Researcher: The site on our target, small ribosomal subunit protein bS20 from Aminobacterium, mixes arginines and lysines with exposed tyrosines and a leucine. How can a 72-residue minibinder satisfy both the charged and the greasy parts?

The target sequence is: MPNKKSAEKRMRTSEKNRLYNRYWTSRCKTAAKRVLEAVNNQDAELAGKRLQVAQSVIDKAVVKGVMHRSTGARRKSLLTNKVKALAGAAPESSQE

The starting binder is: MTLSEFVDRVGRRRPRLARELRRALRRARAHPPDADLDDRLARVFVEASVAFSVSDRLFDRLHRGIDDYLAQ

Co-folded model of the target and the binder:
Amino acid sequence: MPNKKSAEKRMRTSEKNRLYNRYWTSRCKTAAKRVLEAVNNQDAELAGKRLQVAQSVIDKAVVKGVMHRSTGARRKSLLTNKVKALAGAAPESSQE
Amino acid sequence: MTLSEFVDRVGRRRPRLARELRRALRRARAHPPDADLDDRLARVFVEASVAFSVSDRLFDRLHRGIDDYLAQ
């Protein structure tokens, strides 16, 4: 019979590590979702405030090693561009 | 299941862990953002989640509850 106690300990440690990474990933996802909601609602002021929060959470995830620096930079850039596009957005020109 | 209900359920079998989780939540909300307080909350929440075999779906729901609590 394989070492049952060792296998059970390894499973719990792996699960803790997996969920810790999921915690930070979910936090980034929620912060990003909140930016996009404000953009969708055309609320430029709230979108800007939520963008600051999302940038902070993404930076923390990178520091914690949950997210690669280049991934964090790309996600921050995407959100920043969406907020900037809201601030400069023109009405749809083909709409009657 | 709400975050409050989960913490209460933790308290029935693991009262010290529930107390640690409640304290981590209060400290993280009450203080200016602090990497150490945020990390402590994450680790205590994960510990409770593993101890109670929380599914990924419930984990994500409870995590949203934490985000909401911290925003108040």

Modeller: Its third and fourth helices set A42, F45, V46 and F59 against the target's L19, Y20 and Y23 patch, while surrounding acids pair with the target's positive side chains. All structures and outcomes here are computed, with nothing measured.

Researcher: Each design builds on the best so far, the working design. Summarise the binding consequence of D39W, V46Q and F59W.

Modeller: Greatly reduced predicted binding, with no reliable pose. Binder D39 loses the carboxylate that holds target Y20 and K64, while V46 turns polar and F59 grows beside target L19. Any of these mutations could be responsible.

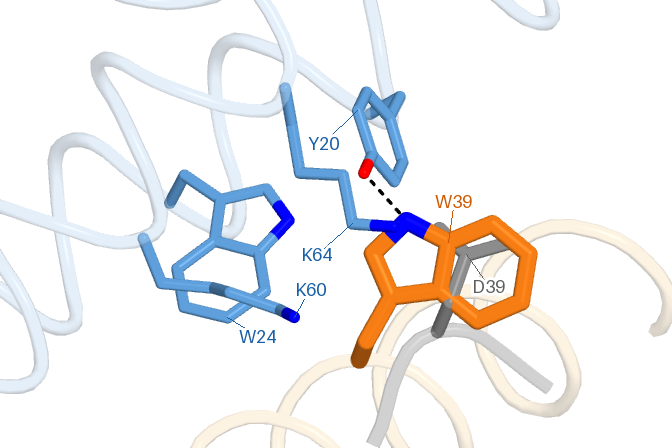
D39W near target Y20, W24, K60 and K64, with the old side chain gray, the new orange and target residues blue. Only one of the repeated predictions is pictured each time, with dashes for its possible hydrogen bonds; only those that persist from model to model count as bonds in the text.

Researcher: What would you expect from V46E, F59R and D68V?

Modeller: Expect far weaker binding; the complex is no longer confidently modelled. Binder V46 and F59 both cover target L19, so charges there probably spoil the nonpolar contact. Binder D68 has no lasting contact to lose.

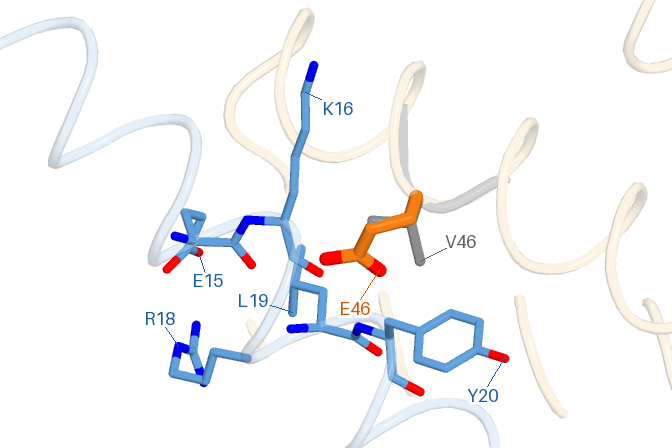
V46E near target K16, L19 and Y20.

Researcher: Would ordering A42R, V50R and F59K give me a better binder?

Modeller: No, a much worse one by prediction, without a dependable pose. Binder A42 sits against the target's tyrosines, V50 against its R12, E15 and K16, and F59 against its L19, R22 and Y23. Long cations plausibly bring both crowding and repulsion.

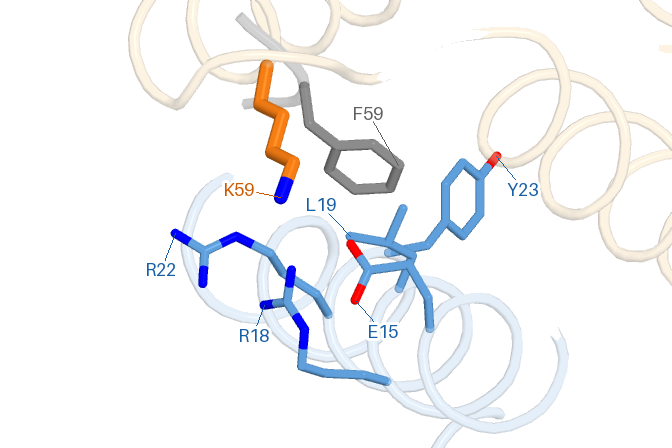
F59K near target L19, R22 and Y23.

Researcher: Summarise the effect of V46D, E47D and H63G.

Modeller: Sharply reduced predicted binding, and no trustworthy pose. The mutations put charge against target L19, shorten the acid paired with target K16, and remove the side chain resting on target Y23 and S26. Glycine may also loosen the binder's helix.

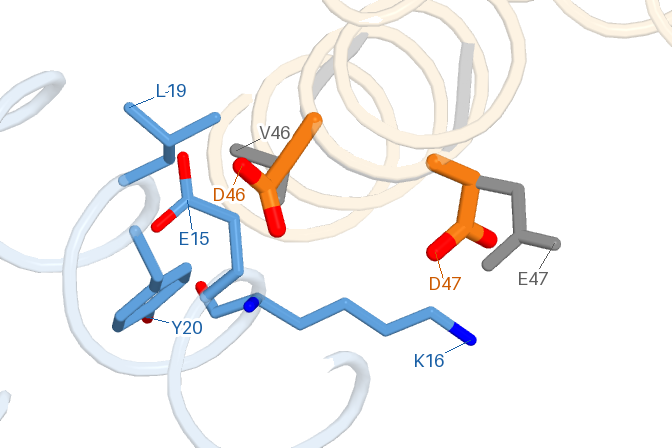
V46D and E47D near target K16, L19 and Y20.

Researcher: What should I expect with L41K and D60S?

Modeller: Much weaker binding, likely, as the placement becomes uncertain. Binder L41 only grazes target Y23, whereas D60 forms a salt bridge with target R22. Losing that bridge is a plausible cause, though the added lysine could contribute.

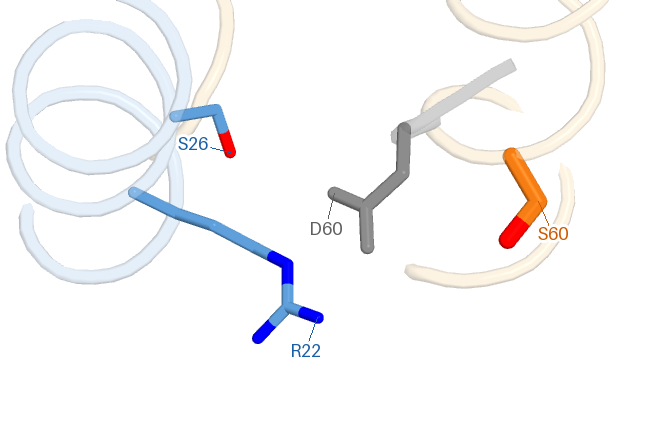
D60S near target R22 and S26.

Researcher: Is a design with L41R and D68E worth ordering?

Modeller: No, it is predicted to be equivalent, so we keep the start. Binder R41 gains a hydrogen bond to target Y23 but approaches the like charge of target R27, and these may cancel. Binder E68, like D68, finds no steady partner.

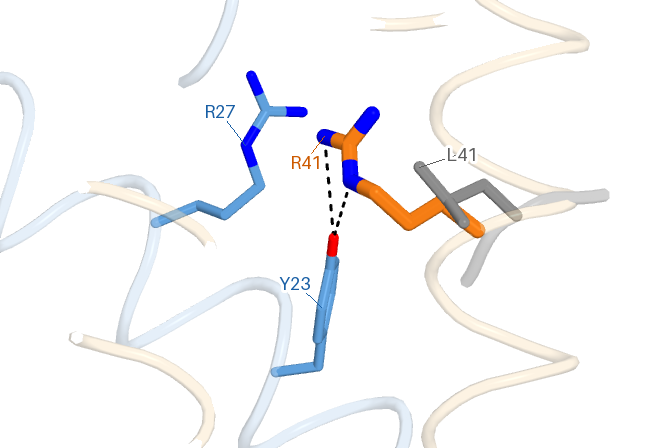
L41R near target Y23 and R27.

Researcher: Summarise what V46F and D67E do to binding.

Modeller: Greatly reduced binding is predicted, with no convincing pose. Binder V46 fits against target K16, L19 and Y20, where a ring may be too large. Binder D67 only brushes target T30, making it the less obvious suspect.

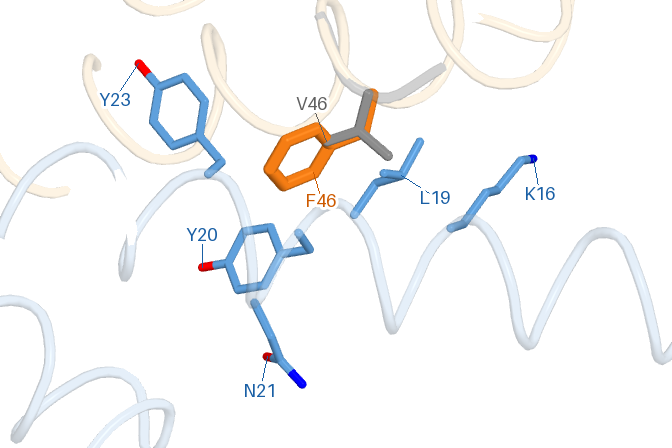
V46F near target K16, L19 and Y20.

Researcher: What would you expect from V46I with D56W?

Modeller: Expect weaker binding. Binder I46 keeps valine's partners, but A42 loses contact with target Y20. Binder W56 lies against target L19 and R22, giving up the aspartate's salt bridges to target R18 and R22. A new bridge from binder D67 to target R27 apparently does not compensate.

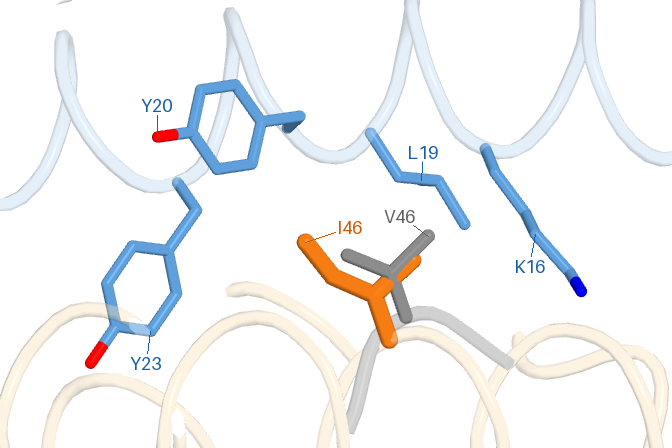
V46I near target K16, L19 and Y20.

Researcher: Would S49A and H63Q give me a better binder?

Modeller: Yes, a better one by prediction, and this becomes the working design. Binder Q63 keeps histidine's hydrogen bond to the backbone of target Y23 and its packing on target Y23 and S26. Binder A49, like serine, hardly reaches target L19. Binder D67 gains a hydrogen bond to target T30, but the contacts explain little more.

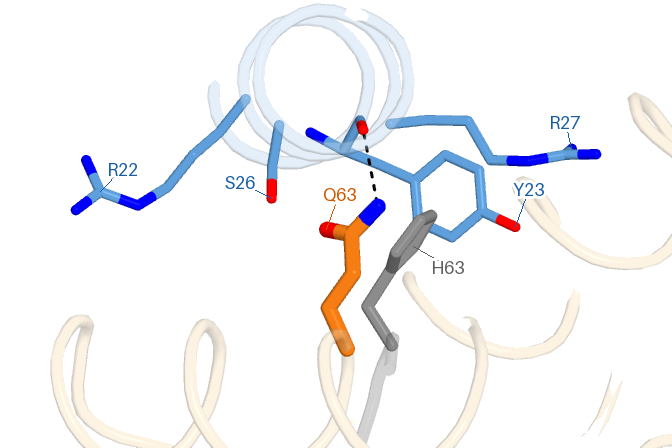
H63Q near target Y23, S26 and R27.

Researcher: Summarise the consequence of L41P and F45K.

Modeller: Heavily reduced predicted binding, with no settled pose. Proline probably disrupts the binder's third helix, and lysine replaces a ring lying against target Y23 with a charge. Either could suffice.

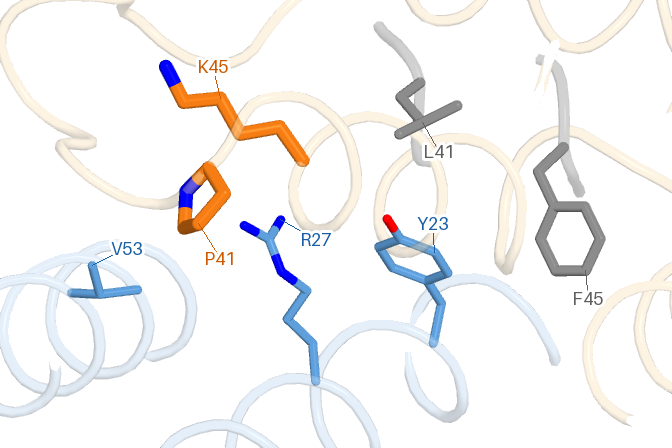
F45K and L41P near target Y23 and R27.

Researcher: What would you expect if we applied D39A and V46I?

Modeller: Weaker binding, probably. Binder A39 loses the hydrogen bond to target Y20 and the salt bridge to target K64. Binder I46 keeps valine's contacts, yet A42 and R43 come away from target Y20. Both isoleucine designs loosen packing there, hinting that the extra carbon crowds it.

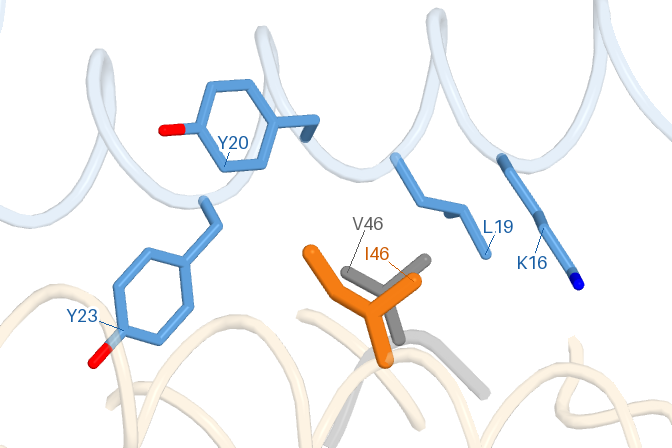
V46I near target L19, Y20 and Y23.

Researcher: Would ordering V46W and I66F improve on what I have?

Modeller: No, the prediction is far worse, with no credible pose. Tryptophan probably overfills the space binder V46 occupies against target L19 and Y20. Binder I66 only skims target Y23, though phenylalanine's share cannot be separated.

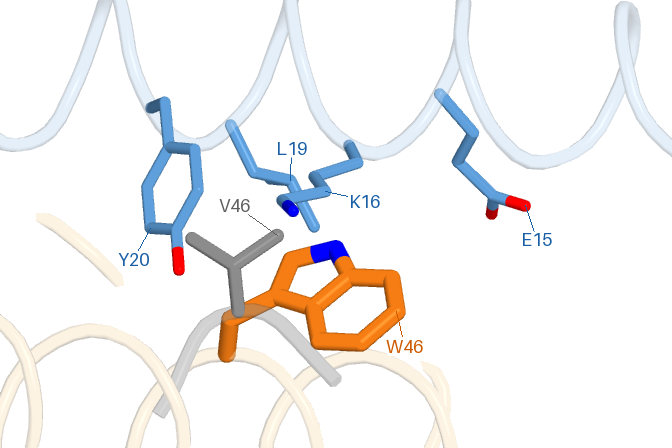
V46W near target K16, L19 and Y20.

Researcher: Summarise the outcome for A35D, D38E and V46A.

Modeller: Enhanced predicted binding, so all three mutations join the working design. Binder E38 keeps the salt bridge to target R27 and reaches target K60 too. Binder D35 trades alanine's packing on target K60 for a marginal approach to K60 and K64. Binder A46 still touches target L19 and Y20 but leaves target K16, as does binder E47. The smaller residue may let the helices settle closer, though no mutation is isolated.

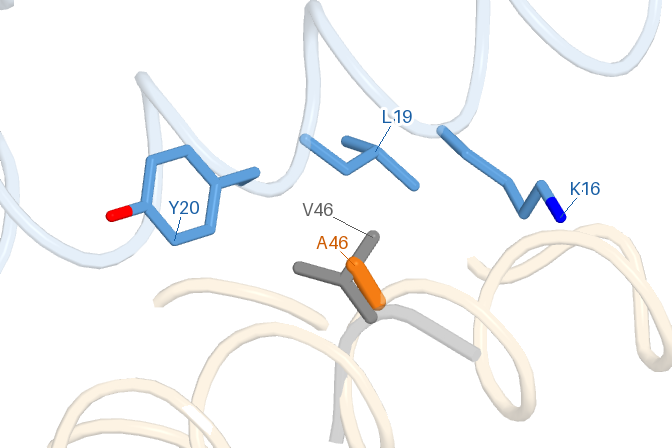
V46A near target K16, L19 and Y20.

Researcher: What would you expect from S4D and F45W?

Modeller: Expect roughly unchanged binding, so neither is kept. Binder W45 rests on target Y23 as phenylalanine does, and position 4 stays out of steady contact. Binder E38 gains contact with target Y23 while I66 loses it, perhaps an even exchange.

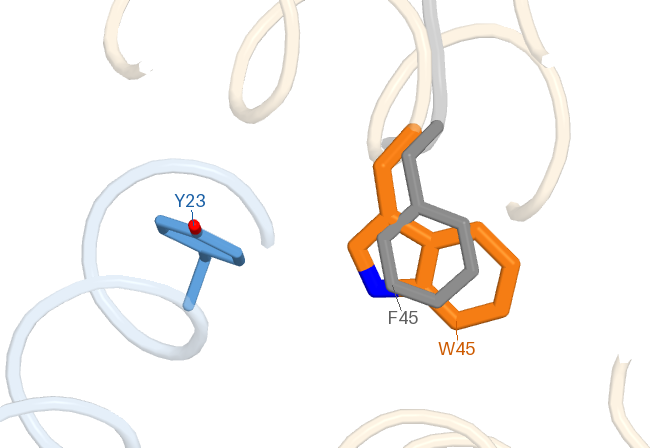
F45W near target Y23.

Researcher: Would E38R and D39S make a better binder to order?

Modeller: No, a far worse one is predicted. Binder R38 replaces salt bridges to target R27 and K60 with a like charge beside R27. Binder S39 hydrogen-bonds to target K64 but loses the salt bridge and the hold on target Y20. This basic region appears to need acidic partners.

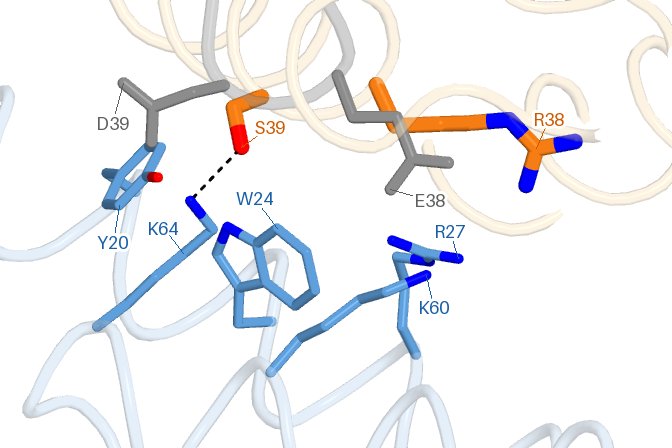
D39S and E38R near target Y20, R27, K60 and K64.

Researcher: Summarise the binding consequence of L37A and R43Q.

Modeller: Enhanced predicted binding, and both are kept. Binder Q43 lies on target Y20 as arginine does, and position 37 has no steady contact either way. Binder E38 gains a hydrogen bond to target Y23 and D39 packs against target K64, while F45 leaves target Y23. Removing a positive charge near a basic target may help, but the contacts do not settle it.

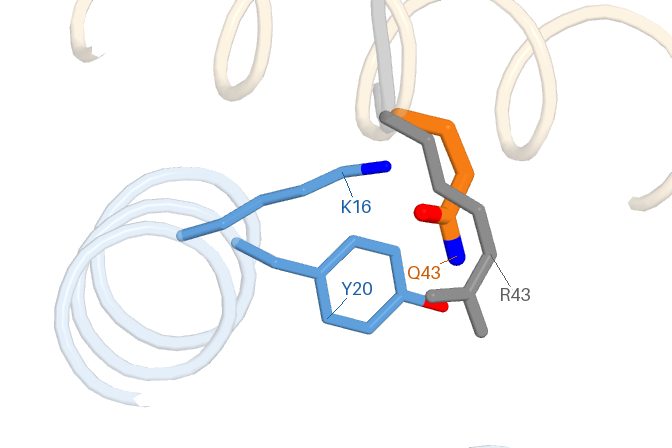
R43Q near target K16 and Y20.

Researcher: Which design comes out best overall?

Modeller: That one, carrying A35D, L37A, D38E, R43Q, V46A, S49A and H63Q. It has a confidently modelled interface and is predicted to bind far better than the start.

Its sequence is: MTLSEFVDRVGRRRPRLARELRRALRRARAHPPDDDAEDRLAQVFAEAAVAFSVSDRLFDRLQRGIDDYLAQ

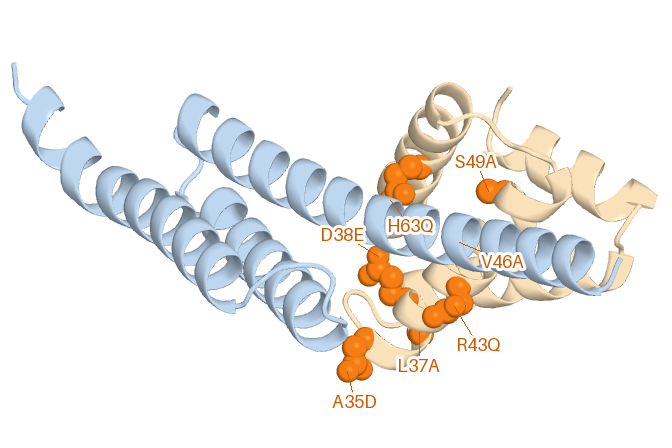
The final complex, with the target pale blue, the binder pale orange and side chains that differ from the start as orange spheres.

Researcher: So what does this target want from a binder?

Modeller: The predictions favor a compact nonpolar centre bordered by acids. On the binder, that means alanine at 42 and 46 and phenylalanine at 59, covering target L19, Y20 and Y23, with V50 against target E15 and K16. Neutral glutamines at 43 and 63 suit the target's tyrosines. Binder E38 pairs with target R27, D39 with target Y20 and K64, D56 with target R18 and R22, D60 with target R22, and D67 and D68 with target T30 and R34.

The predictions disfavor bulk or polarity at binder position 46, charge at 59, proline in the third helix, and removing or reversing the acids at 38, 39, 56 and 60. Every design combines mutations, so each single-position preference remains an inference.